# A nanobody against ribosomal protein bL21

An arginine on a β-strand of the target, the bacterial large ribosomal subunit protein bL21, offers a binder a long, charged side chain and a backbone open to hydrogen bonding. Hydrophobic residues on nearby strands extend the site.

Target sequence: MAYAVIQTGGKQYRVAEGDVIEVEKLDFDAGAEAKFEEVLLVSNGSNLSIGTPLVQGAAVVAEVVEQIKDDKVIAFKYKRRKGYHRTVGHRRQLTKLKIKTITA

Starting nanobody: QLQLVETGGGLVKPGGSLRLSCVVSGFPSDDYAAAWVRQAPGKELEWVSSIISSTGNTYYEDSVKGRFTISTDNAKNTLYLQMSSLKPEDTAVYYCARLDMYPGNLATFHWGQGTQVTVSS

Backbone model:
Amino acid sequence: MAYAVIQTGGKQYRVAEGDVIEVEKLDFDAGAEAKFEEVLLVSNGSNLSIGTPLVQGAAVVAEVVEQIKDDKVIAFKYKRRKGYHRTVGHRRQLTKLKIKTITA
Amino acid sequence: QLQLVETGGGLVKPGGSLRLSCVVSGFPSDDYAAAWVRQAPGKELEWVSSIISSTGNTYYEDSVKGRFTISTDNAKNTLYLQMSSLKPEDTAVYYCARLDMYPGNLATFHWGQGTQVTVSS
């Protein structure tokens, strides 16, 4: 099965066409296309291209499905002796993508 | 964090053999792609060979087919390149590279520091 590894948001993701993945927030509206040209590896089962550091000419195109706030990342502040808590919202923002094409 | 260290390079006569090793430390994945890449003096990086852990499939650049063999020993977290019938044009710094794949579509990509191979009379 063909796949690629892309770099975005300081992280690396293995993706195949049709995959739905969540990545660090990208500034796109839902329905937009995102194109990833930082491709570290492409495999198609019969050939493997590994980047040195990037695979030249490779790209991955994805559709932005939605912008997601992480369910909750609670930064904790409270007085430990009384058993009460103050919840501080710290949201990690993600973008949900549907992988459309891998071009090598 | 993974670290990759190449060893086994050196000076060898044309027609000779060397085995390069790349030892991986840290917490490597069982699901990975690994490669040897080389850089001759004054030249660009050139992919040499790759192996995919999940299938065991191996791949070779045309000029090394039949002379080089890539392999792994997962118990030792070591990638090998067995080189035979070496030619002066194989002279280069040889790097190992490794892409580890994890659940959740996550991956990490790492390079070693390289080992020098010199093929000379």

Nothing here is measured at the bench: structures and outcomes alike are computed predictions. Numbering is sequential along each chain and follows no antibody scheme.

At the start, the nanobody's CDR3 loop pairs its backbone with that arginine, target Arg14, and with target Gln12. It also covers target Val5, Leu40 and Leu41, while CDR1, CDR2 and the framework meet the target between Gly45 and Thr52. Each variant is made from, and compared with, the parent sequence, meaning the best nanobody so far.

## The CDR3 backbone pairing and the CDR2 flank

The first variant is Ser50Asn + Ala107Gly. Ser50 in CDR2 rests against target Leu48, while Ala107 in CDR3 touches target Val5 and Gln12 and pairs its backbone with the latter. The variant is predicted to bind more weakly. It has no reliably modelled position on the target. Glycine may loosen the loop, or asparagine may crowd the leucine, but the effects cannot be separated.

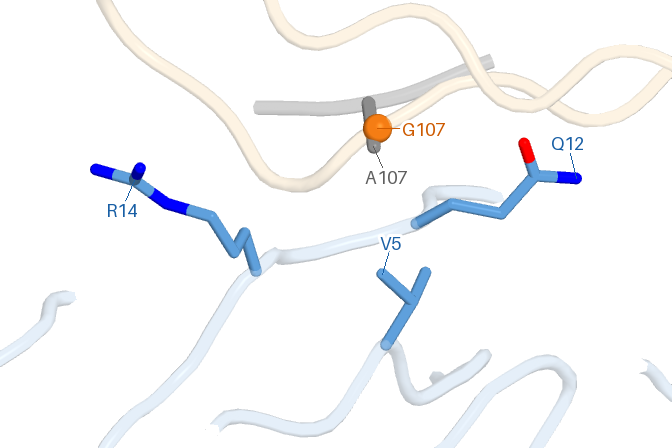
Ala107Gly, overlaid on the parent's pose near target Val5, Gln12 and Arg14, with the old side chain gray, the new residue orange and target residues blue. Here and below, any dashes link polar atoms that lie close in one sampled model; the discussion ignores those that don't recur across predictions.

Phe109Gln replaces a CDR3 residue that lies against target Leu40 and Ile50 and hydrogen-bonds through its backbone to target Gln12. The substitution is predicted to be neutral and is not kept. Glutamine only grazes target Gln12 and Leu40. Elsewhere, binder Asp31 gains a salt bridge to target Arg14 and binder Ile52 reaches target Leu48, perhaps offsetting lost contacts with target Ser46 and Thr52.

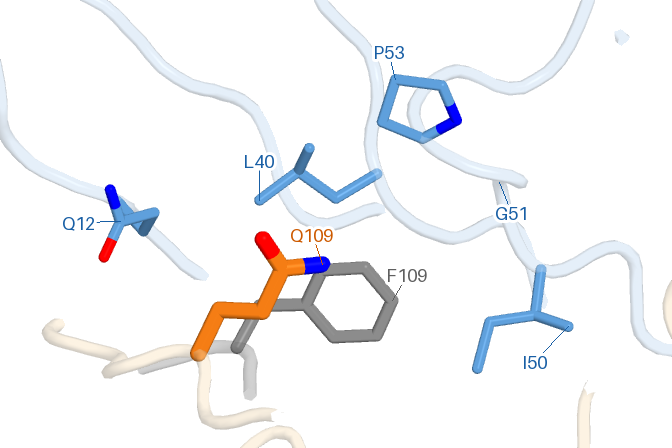
Phe109Gln beside target Gln12, Leu40 and Ile50.

Asn105Arg alters a CDR3 residue that touches target Ile21 and uses both backbone and side chain to hydrogen-bond to the backbone of target Arg14. Predicted affinity falls. The binding geometry becomes uncertain, possibly because arginine is too long to reproduce the short amide's hydrogen bond.

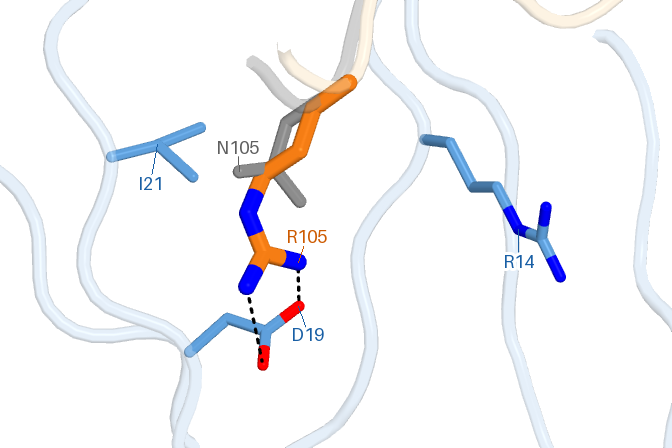
Asn105Arg near target Arg14, Asp19 and Ile21.

Ala107Ser adds a hydroxyl to the methyl group that sits against target Val5 and Gln12. This variant scores far below the parent sequence, and no dependable complex emerges. A likely explanation is that the hydroxyl must shed water in a snug, nonpolar space without finding a partner.

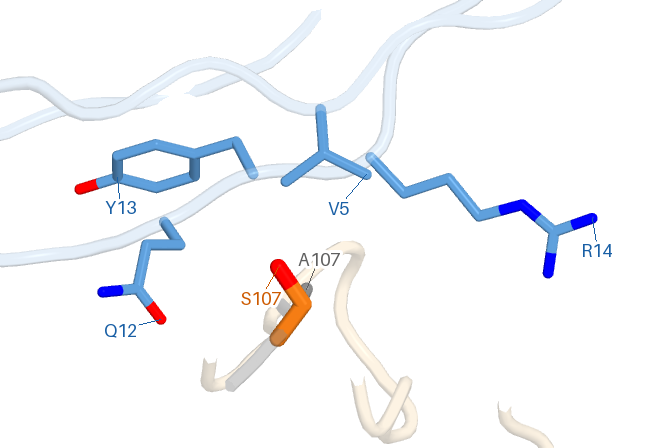
Ala107Ser among target Val5, Gln12, Tyr13 and Arg14.

Thr55Ser removes a methyl group from a CDR2 residue with no persistent target contact. Predicted affinity is essentially unchanged, and the parent sequence stays. Although binder Ile52 now meets target Leu48, the serine also makes no lasting contact, which probably explains the tolerance.

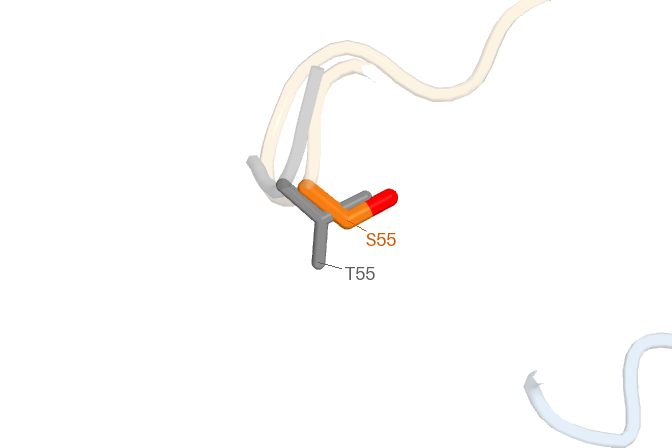
Thr55Ser, with no target residue close enough to draw.

Ala107Tyr puts a phenol ring where alanine meets target Val5 and Gln12. The variant is expected to be a much weaker binder. Its placement is unresolved, but so large a ring plausibly forces the paired backbones apart.

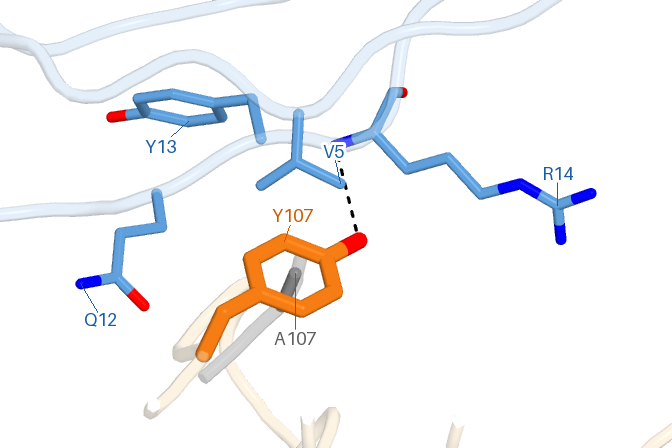
Ala107Tyr among target Val5, Gln12, Tyr13 and Arg14.

Ser50Val sets a branched, nonpolar side chain where serine touches target Leu48. It scores about level with the parent sequence and is set aside. Valine only brushes that leucine, and binder Ala35 loses contact with target Ile50, so the added hydrophobic surface seems to go unused.

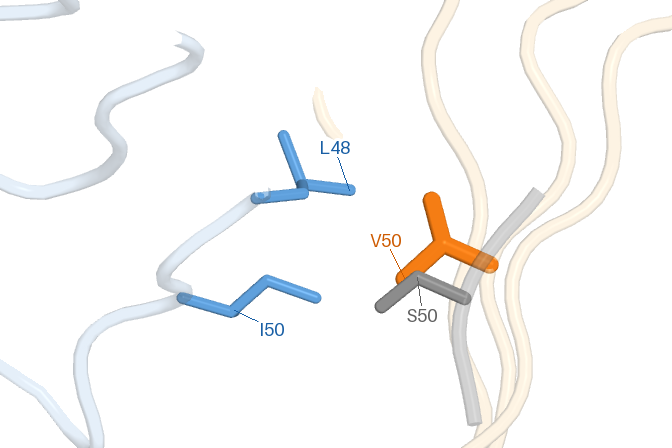
Ser50Val beside target Leu48 and Ile50.

Asn105Gly deletes the side chain that reaches target Ile21 and the backbone of target Arg14. The substitution is predicted to be deleterious, and the model settles on no clear arrangement. Glycine can still form backbone hydrogen bonds, so the loss may reflect the missing amide or a more flexible loop.

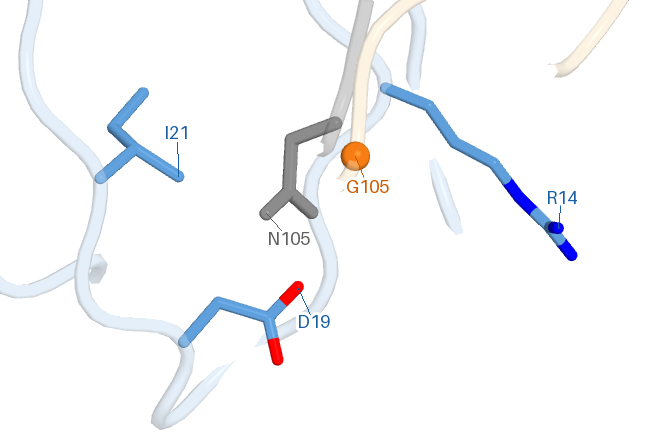
Asn105Gly near target Arg14, Asp19 and Ile21.

Asn105Tyr exchanges the same amide, next to target Arg14 and Ile21, for an aromatic ring. This variant is predicted to bind more weakly, again without a trustworthy geometry. Arginine, glycine and tyrosine differ widely, so their shared outcome suggests that asparagine's particular reach and hydrogen bonding matter.

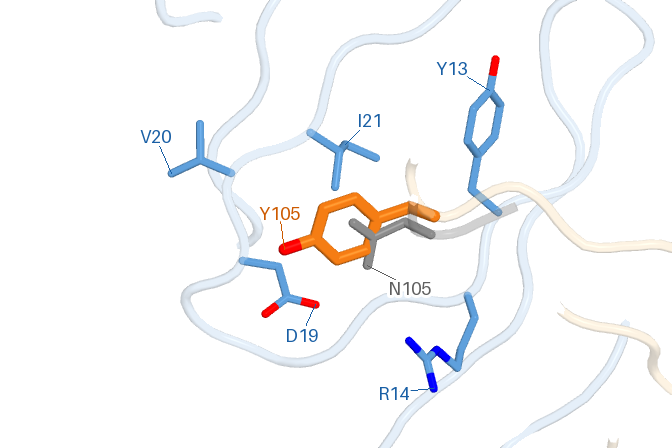
Asn105Tyr near target Tyr13, Arg14, Asp19 and Ile21.

## The strand surface around target Tyr3 and Val5

Met101Phe changes a flexible CDR3 side chain that lies along target Arg14. Predicted affinity rises sharply, and the variant becomes the parent sequence. Phenylalanine keeps the arginine contact and extends to target Val5. Binder Asp31 forms its salt bridge with target Arg14 and binder Ile52 meets target Leu48, while binder Phe109 loses its backbone bond to target Gln12.

The Asp31 and Ile52 contacts also appear in the neutral Phe109Gln variant, so the new ring is the likelier source of the gain. A rigid, flat side chain is well suited to covering both a valine and the face of an arginine.

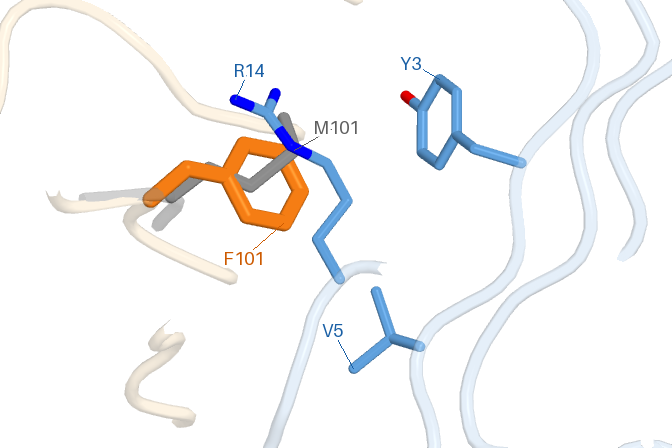
Met101Phe with target Tyr3, Val5 and Arg14.

Ile52Glu introduces a charge in CDR2 where isoleucine leans on target Leu48. The variant is predicted to bind more tightly and is carried forward. Glutamate hydrogen-bonds to target Tyr3 and Ser43 and lies against target Tyr3 and Leu48, although binder Tyr59 gives up its bond to the backbone of target Gly45. The methylene groups apparently preserve nonpolar contact while the carboxylate engages hydroxyls that isoleucine cannot.

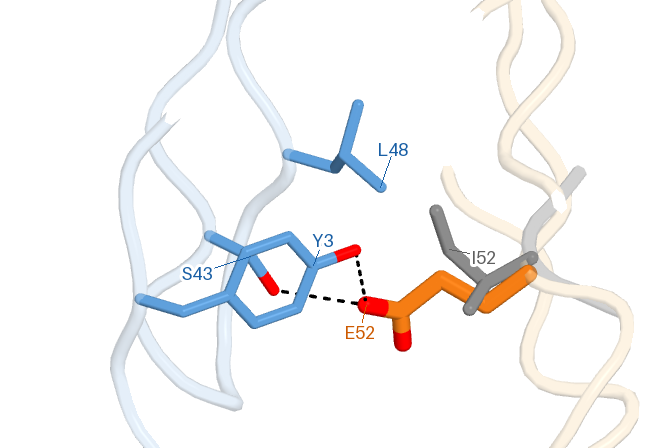
Ile52Glu with target Tyr3, Ser43 and Leu48.

Asp31Ser + Phe101Leu changes both the CDR1 salt-bridge partner of target Arg14 and the ring that now spans target Tyr3, Val5 and Arg14. The pair is predicted to be strongly deleterious. Serine makes no lasting contact, leucine reaches only the arginine, and binder Glu52 no longer rests against target Tyr3. Lost charge pairing and lost aromatic coverage may both contribute, in unknown proportions.

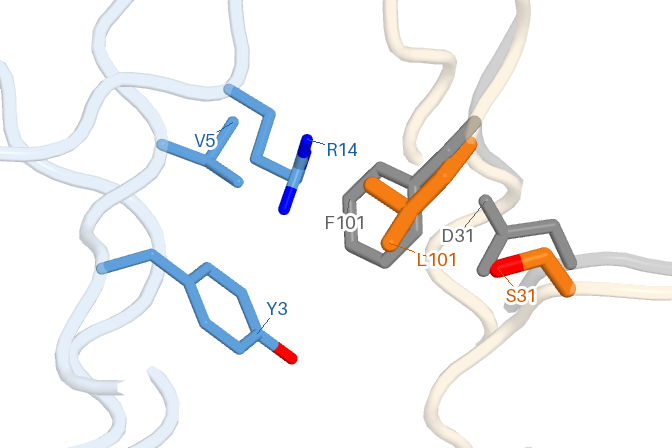
Asp31Ser + Phe101Leu with target Tyr3, Val5 and Arg14.

Ala107Pro replaces the alanine that still touches target Gln12 and pairs with its backbone. Predicted affinity falls steeply, leaving no well-defined complex. Proline lacks a backbone NH and restricts the chain's shape, so it probably disrupts the pairing. Together with serine and tyrosine, it points to a close-fitting position with little room beyond a methyl group.

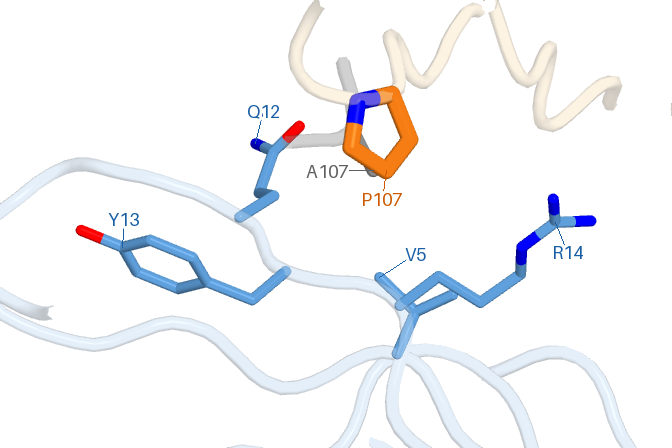
Ala107Pro among target Val5, Gln12, Tyr13 and Arg14.

## The target loop from Gly45 to Asn47

Tyr59Asp swaps a CDR2 ring lying across target Ser46, Asn47 and Leu48 for a short acid. The variant is expected to be a weaker binder. Aspartate hydrogen-bonds to target Asn47, and binder Asn57 to the backbone of target Gly45. However, binder Glu52, Phe109 and Trp111 lose contact with target Leu48, Ile50 and Thr52, respectively. The new polar bonds, which must compete with water, seem not to repay the lost packing.

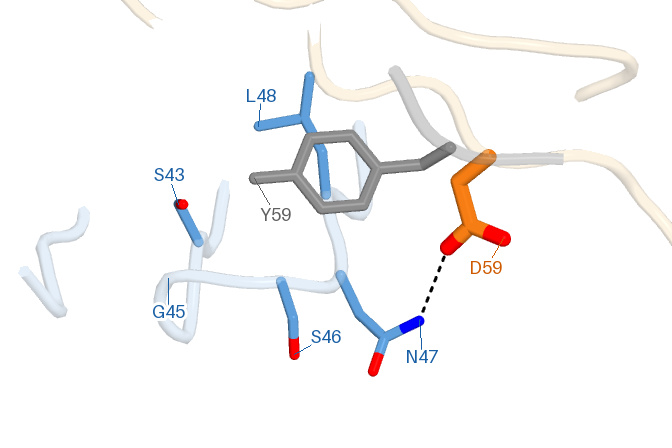
Tyr59Asp beside target Gly45, Ser46, Asn47 and Leu48.

## The hydrophobic patch and neighboring strand under CDR3

In Leu99Phe + Phe109Gln, the outgoing leucine touches target Val5, Leu41 and Ile50, and the outgoing phenylalanine touches target Leu40 and Ile50. The combination is predicted to be beneficial and becomes the parent sequence. Binder Phe99 now covers this whole patch, while the backbone of binder Gln109 hydrogen-bonds to target Gln12.

The earlier neutrality of Phe109Gln hints that the new ring drives the gain. That comparison involves a different parent, however, and Leu99Phe is not tested alone. Removing one ring may make room for the other, so the credit belongs to the pair.

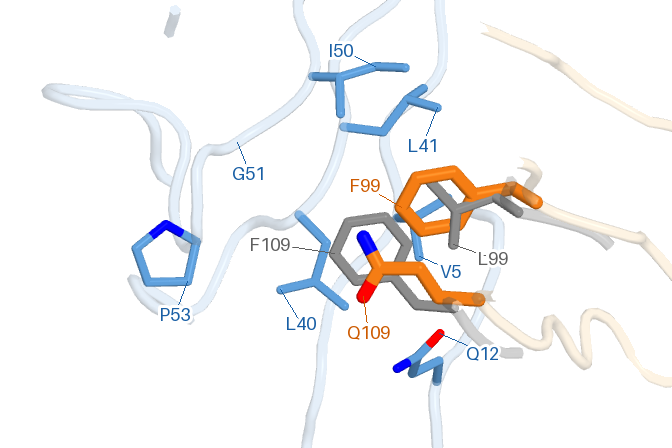
Leu99Phe + Phe109Gln with target Val5, Gln12, Leu40, Leu41 and Ile50.

Leu106Val shortens a side chain resting on target Tyr13. Predicted affinity holds steady, and leucine is retained. Valine merely skims target Gln12, but binder Ala107 gains contact with target Val5 and Tyr13, which may compensate.

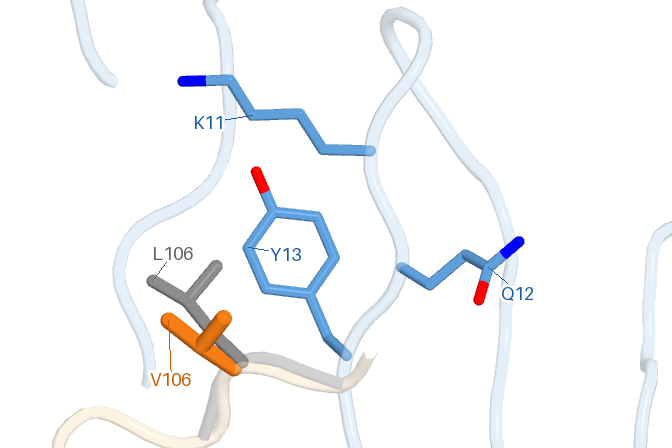
Leu106Val near target Lys11, Gln12 and Tyr13.

Phe99Asp places a carboxylate where the ring covers target Val5, Leu40, Leu41 and Ile50. The variant is predicted to bind far more weakly and cannot be positioned with confidence. Unlike leucine or phenylalanine, aspartate would probably leave the patch underfilled and bury an unpaired charge.

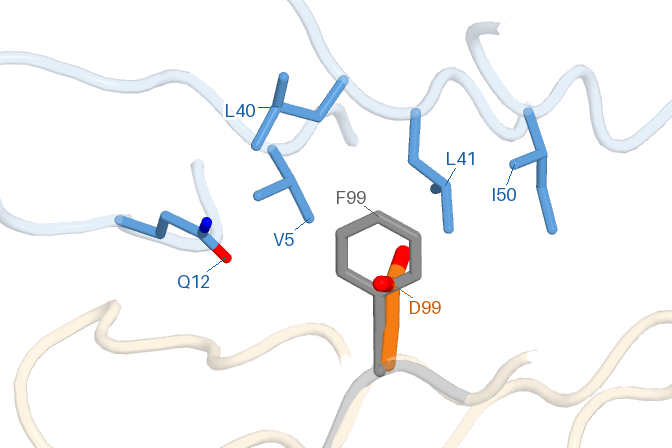
Phe99Asp, overlaid on the parent's pose near target Val5, Leu40, Leu41 and Ile50.

## The whole interface

The best design carries Ile52Glu + Leu99Phe + Met101Phe + Phe109Gln. Its interface is modelled with confidence, and it is expected to be a much stronger binder than the starting nanobody.

Final sequence: QLQLVETGGGLVKPGGSLRLSCVVSGFPSDDYAAAWVRQAPGKELEWVSSIESSTGNTYYEDSVKGRFTISTDNAKNTLYLQMSSLKPEDTAVYYCARFDFYPGNLATQHWGQGTQVTVSS

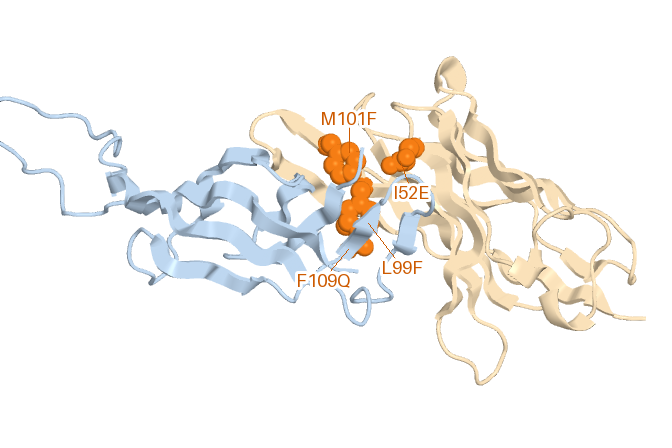
The final complex, with the target pale blue, the binder pale orange and side chains that differ from the start as orange spheres.

The predictions favor aromatic rings at binder position 101, across target Tyr3, Val5 and Arg14, and at position 99, over the hydrophobic patch, the latter in combination with Gln109. They prefer binder Glu52 for reaching target Tyr3 and Ser43, and binder Tyr59 along the target loop. Binder Asp31 complements target Arg14, though its separate contribution is untested.

Where the backbones pair, the predictions favor keeping binder Asn105 and Ala107. The nanobody tolerates Ser50Val, Thr55Ser and Leu106Val without predicted gain. The changes to avoid are a polar group, a bulky ring or proline at 107, loss of the amide at 105, and aspartate in place of the rings at 59 and 99.